# Shaping a minibinder for a Cytophagales lipocalin-like domain-containing protein

Target sequence: MLEKFKYILLVILVITLASCESKSKKLEGKWIGKSLSSPILEKNIKSFPKSVADVVRKQQDSTIQLKVDSMYVEFEIKNYEGTKGILYTNVYTTKEVVLWQYLEEESQIRLYEPDKKDRYWNVLEFIDESLIVEMNDGENNWKMSFVRDKTINKDLKLTQK

Starting binder, 63 residues: MTEEEKEKFLKDAEESQRLMEQMVERIREKGKENTLSWELIKQMMEGFKERIKEALDKIFDEE

Folding the sequences together gives this model.
Amino acid sequence: MLEKFKYILLVILVITLASCESKSKKLEGKWIGKSLSSPILEKNIKSFPKSVADVVRKQQDSTIQLKVDSMYVEFEIKNYEGTKGILYTNVYTTKEVVLWQYLEEESQIRLYEPDKKDRYWNVLEFIDESLIVEMNDGENNWKMSFVRDKTINKDLKLTQK
Amino acid sequence: MTEEEKEKFLKDAEESQRLMEQMVERIREKGKENTLSWELIKQMMEGFKERIKEALDKIFDEE
């Protein structure tokens, strides 16, 4: 009985070790902006006089589209589980490089740097070619949609020197 | 466009610029300049200023 129990424990341990990779491993690579929205956008339009509301809406739409057109997130994995690494993005600023960690139980991506407050993105959808996250930037809630940049995956070998 | 409509558009445009400036200032007072909200409202304000300036120039040049 004790010998068979030891074999069962060894099998369970092997299965556990083989299953330690996180689904976040599929985040690896570059993602480009698809859409950006917040409840604040319609609220903003309503706060302006009606005679200029169309001008405000057009300017807001243009501003959002310009941000989406340049928006990106690129994940590098730095651990065996595929849960941590380096993130390159311009969502909050023109360009930044931070650490990321996937929090499985919370379905969140943690963005962090030494001596700075952590930031969190809630993962709403993560399917093959589509990534949808939600975050609060301290002022508003933003929903950000990205698509995988397949061009980068093809060109990675070409950009190595 | 009637003189009354021109005058109302001017007042509403000036009020709208003031509202955008207040939005930017509120975020600055909170120390929230490193946010997506800050970047977008600043860009919106700058672009709106140019759109309104062009519209006003056309309205007052048509005389």

The site combines a helical stretch of the target around V52 to K67, loops carrying its F48 and D137 to N140, and its strand residues L36, M135 and W142. The binder's first helix lies against target F48 and V52 and reaches target E139. Its second helix runs from target W142 toward target V55.

All structures and binding effects described here are computed, not measured. Each candidate mutates the working design, meaning the best binder so far. Residues belong to the binder unless marked as the target's.

## Candidate 1

How does Q43->R alter the way the binder recognises the target? Predicted recognition worsens sharply. Q43, in the second helix, only grazes target Q59 and T63, so it has little contact to lose. The variant cannot be placed reliably, leaving the cause unclear.

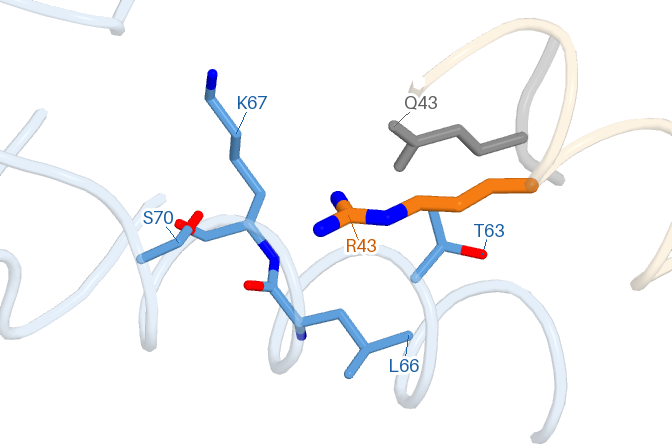
Q43->R is overlaid on the earlier pose, with the old side chain gray, the new one orange, and target T63, L66, K67 and S70 blue. Each close-up shows one of several predicted models, with close polar atoms joined by dashes; only those that persist from model to model count as bonds in the text.

## Candidate 2

Is I27->H/L40->A/F48->L a poorer binder than the working design? Yes, it is predicted to be far poorer. L40 rests against target I64, K67 and W142, whereas the small alanine finds no lasting partner. The binder also shifts: position 27 moves from target E139 to L66, and position 48 from target V55 and V56 to Q59 and Q60. No single mutation can take the blame.

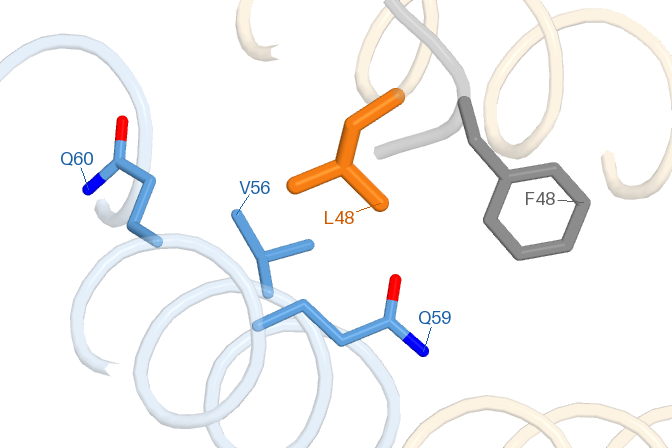
F48->L appears near target V56, Q59 and Q60, with the old binder overlaid on the new pose.

## Candidate 3

Is F9->E an upgrade for binding? No, it is a large predicted downgrade. F9, in the first helix, covers target V52, and the glutamate variant has no dependable bound arrangement. A charged group is probably a poor partner for that nonpolar side chain.

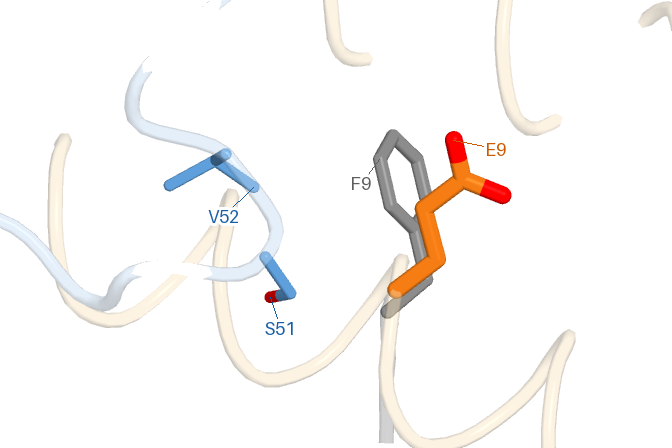
F9->E is overlaid on the earlier pose beside target S51 and V52.

## Candidate 4

What does L40->W do to binding? It greatly weakens predicted binding. Leucine fits among target I64, K67 and W142, but with tryptophan no convincing complex emerges. Both residues are hydrophobic, which suggests that size or shape is the problem.

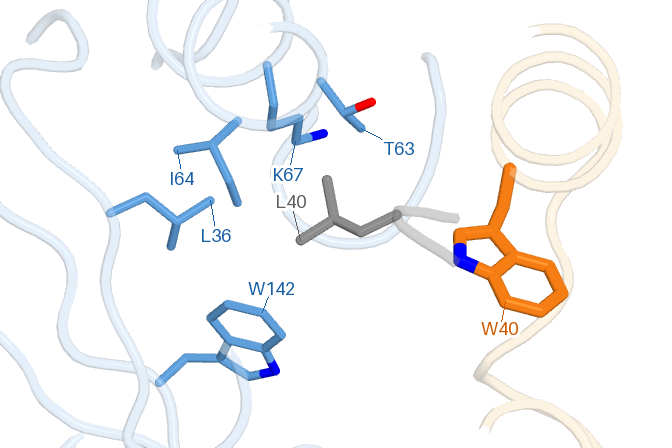
L40->W is overlaid on the earlier pose among target L36, T63, I64, K67 and W142.

## Candidate 5

Is my colleague right that K30->Y binds more poorly? Yes, much more poorly, according to the prediction. K30, in the first helix, forms a salt bridge with target E139, which the uncharged tyrosine merely brushes. R51 gains a hydrogen bond to target S62. The lost charge pair may matter in this particular design, though it need not be the whole explanation.

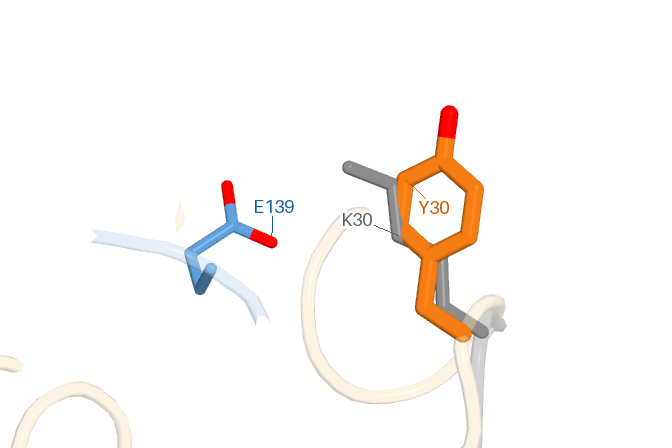
K30->Y is shown beside target E139.

## Candidate 6

How does M44->R affect recognition of the target? Modelled recognition becomes much worse. M44 lies against target Q60 midway along the second helix, and the variant's placement is uncertain. This spot may suit a flexible nonpolar chain better than a polar or charged one.

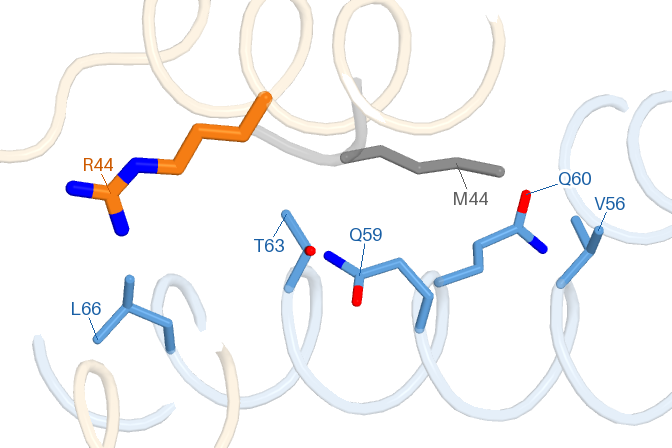
M44->R is shown with target V56, Q59, Q60, T63 and L66.

## Candidate 7

Is E39->Q a poorer binder than the working design? No, it is predicted to be better. E39, early in the second helix, forms a salt bridge with target K67. Glutamine instead rests against that lysine, hydrogen-bonds to it, and adds a hydrogen bond to the backbone of target Y92. An amide can donate hydrogen bonds as well as accept them, which plausibly explains the gain. Binder F48 also picks up target Q59. This becomes the working design.

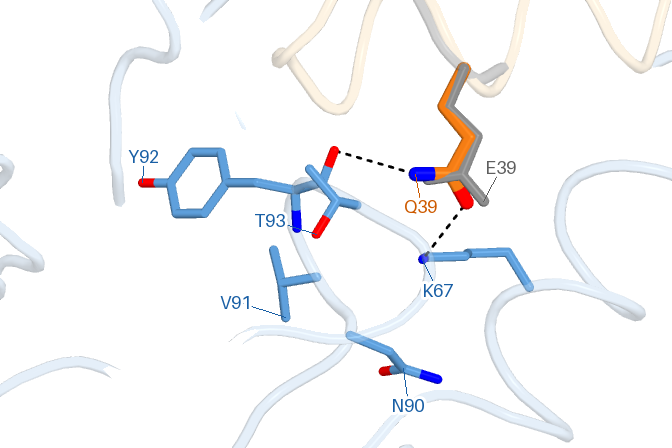
E39->Q is shown with target K67 and N90 to T93.

## Candidate 8

Is T35->S/Q43->R/D61->P an upgrade? No, it is a sideways move in predicted binding, and is not kept. Loop position 35 still meets target D137, position 43 still skims target Q59 and T63, and position 61 has no steady partner either way. R43 is tolerated here, unlike in candidate 1, so its effect apparently depends on the surrounding sequence. The contacts do not show why.

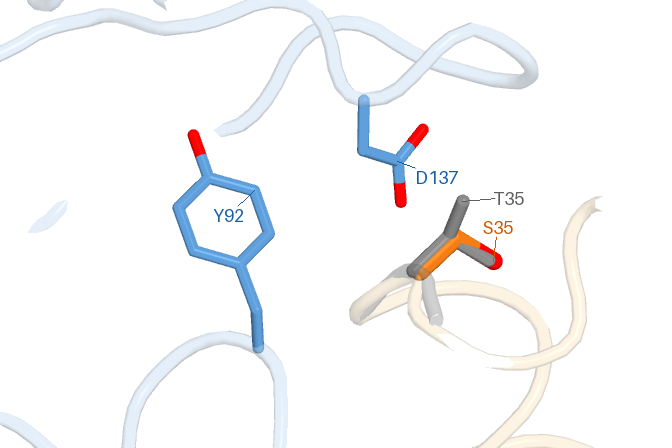
T35->S is shown beside target Y92 and D137.

## Candidate 9

What does F9->Y/I27->V/L40->A do to binding? Computed binding falls steeply. Beforehand, F9 contacts target V52 and V55, I27 meets target E139, and L40 sits among target I64, K67 and W142. Afterward, there is no trustworthy pose. L40->A also appears in candidate 2, making it a suspect, but neither candidate isolates it.

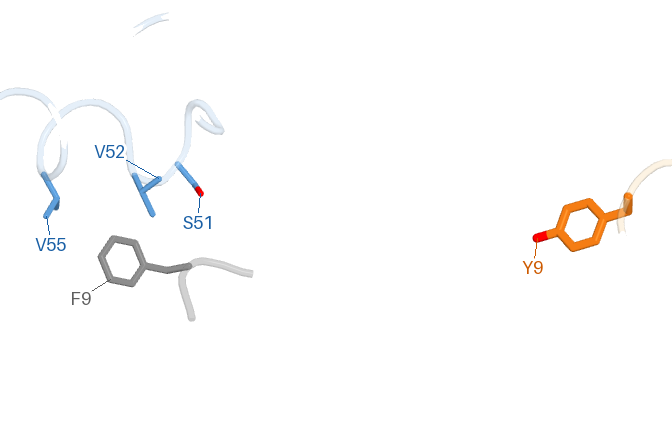
F9->Y is overlaid on the earlier pose near target S51, V52 and V55.

## Candidate 10

Does I27->L weaken binding, as my colleague thinks? No, predicted binding is comparable. Leucine and isoleucine are nonpolar isomers, and both lean on target E139, so the branching seems unimportant. The working design keeps I27.

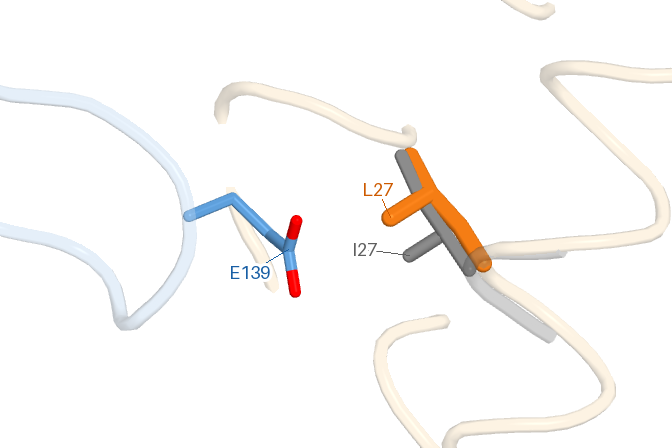
I27->L is shown next to target E139.

## Candidate 11

How does Q43->S alter recognition? Predicted recognition is essentially unchanged. Serine, like glutamine, makes only glancing contact with target Q59 and T63, which may be why shortening the side chain costs little. Q39 gains a hydrogen bond to the backbone of target V91, but the mutation is not carried forward.

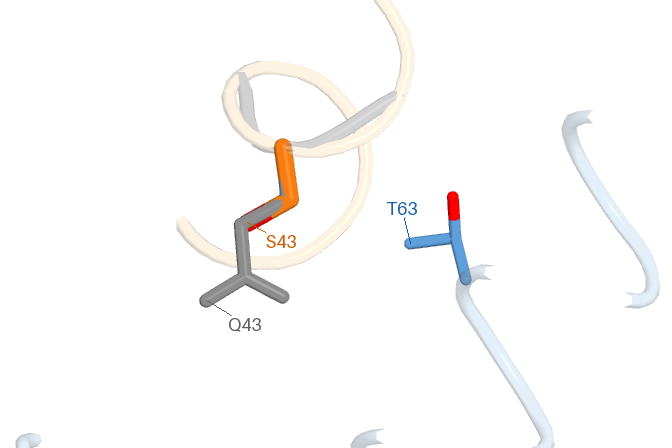
Q43->S is shown next to target T63.

## Candidate 12

Is M23->K/I27->L/R51->Q a poorer binder? No, it is modelled as equivalent. K23 retains methionine's contact with target F48 and adds hydrogen bonds to target N44 and S47, while L27 stays on target E139. Q51 keeps arginine's contacts with target K58 and Q59 but loses target V55 and S62, and M44 gains target V56. Gains and losses may cancel, and the working design stands.

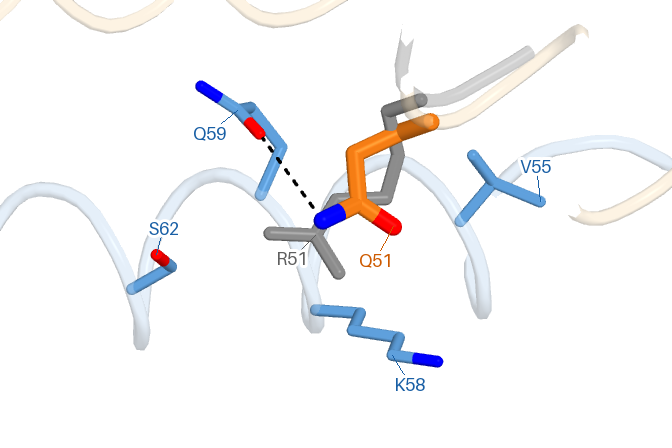
R51->Q is shown with target V55, K58, Q59 and S62.

## Candidate 13

Is A13->L/L19->V/L36->K an upgrade? No, the prediction is a severe downgrade, with no reliable pose. In the working design, A13 hardly reaches target V52 and L19 lies on target F48. Binder L36 nestles among target L36, K67, M135 and W142. A lysine in that largely hydrophobic patch, beside another positive charge, is a plausible cause, although the other mutations may contribute.

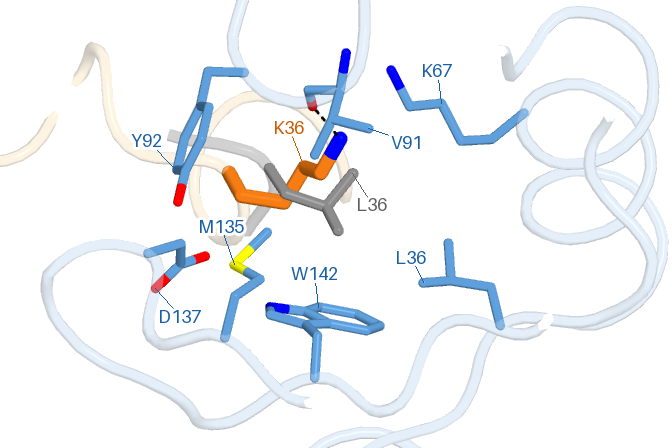
Binder L36->K is shown among target L36, K67, M135, D137 and W142.

## Candidate 14

What does S37->P do to binding? It is expected to weaken binding greatly. Near the start of the second helix, S37 hydrogen-bonds to target D137, N140 and W142, with its backbone also bonding to that aspartate. Proline has neither a hydroxyl nor a backbone NH, and only brushes target D137. Losing this network probably drives the decline. Contacts shift elsewhere too: M20, I27 and T35 lose packing, while L40, Q43 and M44 gain some.

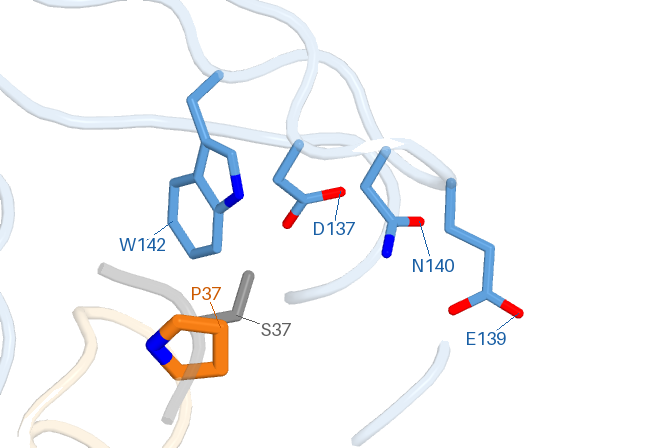
S37->P is shown with target D137, E139, N140 and W142.

## Candidate 15

My colleague thinks M44->H binds more poorly; would you agree? Yes, predicted binding is far weaker. Histidine touches target V56, Q59 and Q60, where methionine lies on target Q60, but the backbone hydrogen bond to target Q59 disappears. M20 also loses target V56, and binder F48 loses target Q59. As with arginine, a more polar residue of different shape may disturb the local fit.

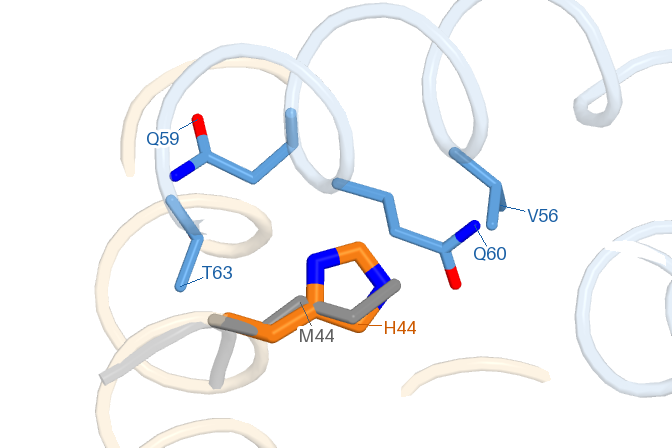
M44->H is shown with target V56, Q59, Q60 and T63.

## Candidate 16

How does I27->L/K30->F/F48->Y change recognition? Computed recognition holds level, so the mutations are not kept. L27 stays on target E139, while F30 gives up the salt bridge to it. Y48 adds target V55 to existing contacts with target V56 and Q59, as F9 loses target V55. Despite candidate 5, the salt bridge appears dispensable in this setting, and the contacts leave the difference unexplained.

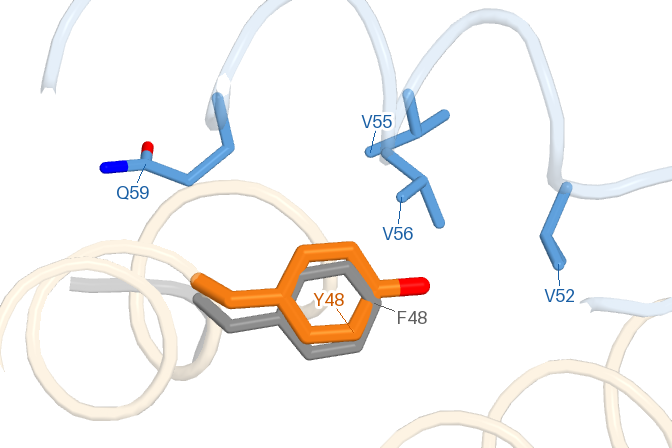
Binder F48->Y is shown with target V52, V55, V56 and Q59.

## Candidate 17

Is M20->L/R51->Q/I52->V a poorer binder? No, it is a better one in the prediction, and becomes the working design. L20 keeps target F48 but releases target V56. Q51 retains target V55, K58 and Q59 while losing the hydrogen bond to target S62, and V52 draws back from target V55. Elsewhere, L40 gains target T63 and binder F48 loses target Q59.

These contacts do not readily explain the gain. Removing a positive charge near target K58 could help, but R51->Q brings no net benefit in candidate 12, so credit goes to the combination.

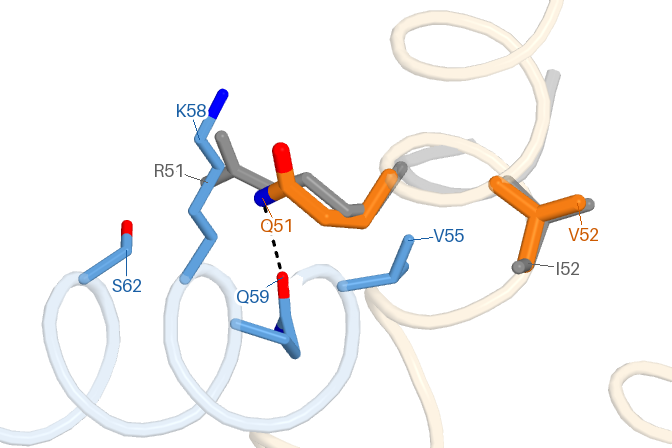
R51->Q/I52->V is shown with target V55, K58, Q59 and S62.

## Candidate 18

Is L19->Q/L36->W/Q51->V an upgrade? No, it is a major downgrade in modelled binding. Q19 adds hydrogen bonds to target S47, and W36 reaches further, to target V91 and M144. However, position 36 loses its backbone bond to target D137, and V51 loses target K58 and Q59. The hydrogen bonds from S37 to target W142 and from Q39 to target K67 also vanish, as does I27's contact with target E139. Tryptophan may crowd its neighbours, though its effect is not isolated.

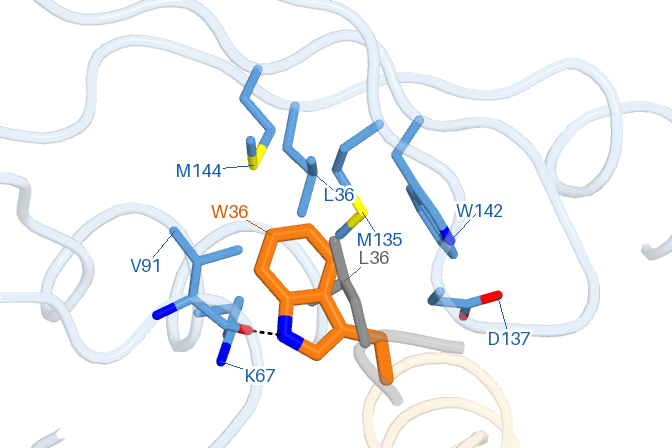
Binder L36->W is shown among target L36, K67, V91, M135, D137, W142 and M144.

## Candidate 19

What does S16->A/L19->I/I27->L do to binding? Nothing notable: predicted binding holds steady. Positions 16 and 19 still meet target F48, though 19 loses target S47, and position 27 remains on target E139. E15, M23 and binder F48 gain packing without evident benefit. These modest substitutions seem to preserve the fit, and are not adopted.

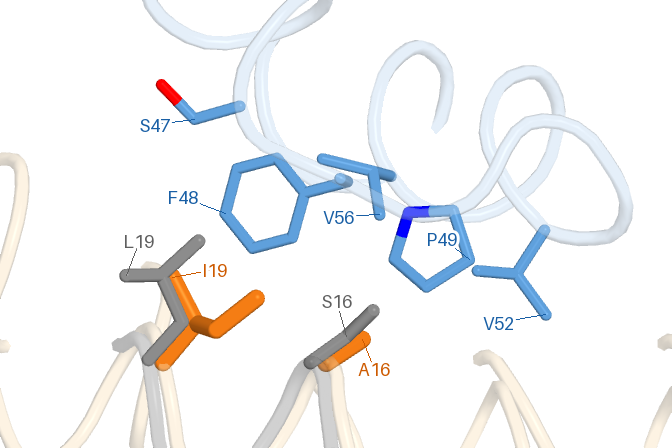
S16->A/L19->I is shown with target S47, F48, P49, V52 and V56.

## The resulting design

The best design overall is candidate 17, carrying M20->L/E39->Q/R51->Q/I52->V. It has a confidently modelled interface and is predicted to bind far better than the starting binder.

Final sequence: MTEEEKEKFLKDAEESQRLLEQMVERIREKGKENTLSWQLIKQMMEGFKEQVKEALDKIFDEE

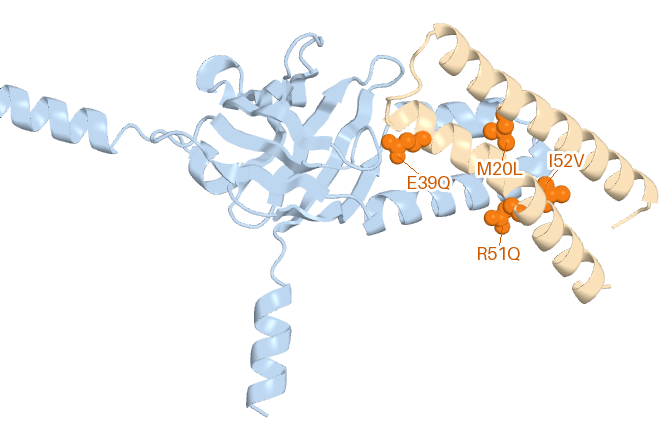
The final complex shows the target in pale blue and the binder in pale orange, with side chains that differ from the start as orange spheres.

## What does this target want from a binder?

The predictions favor leucines at binder positions 36 and 40, against the patch around target W142. Beside them, they favor serine at 37 for hydrogen bonds to the target's D137 loop, and glutamine at 39 to link target K67 with the backbone of target V91 and Y92.

Along the target's helical stretch, they favor nonpolar F9 and M44, an aromatic residue at 48, and the combination of L20, Q51 and V52. Positions 16 and 19 cover target F48 and, like 27, accept modest changes. K30 and Q43 are prudent to keep, since replacements fare differently in different settings.

The predictions argue against glutamate at 9, proline at 37, tryptophan at 40, and arginine or histidine at 44. Less directly, they also disfavor alanine at 40 and charge or extra bulk at 36. Overall, they favor preserving close nonpolar fit and the hydrogen bonds around positions 36 to 39 over simply adding contacts.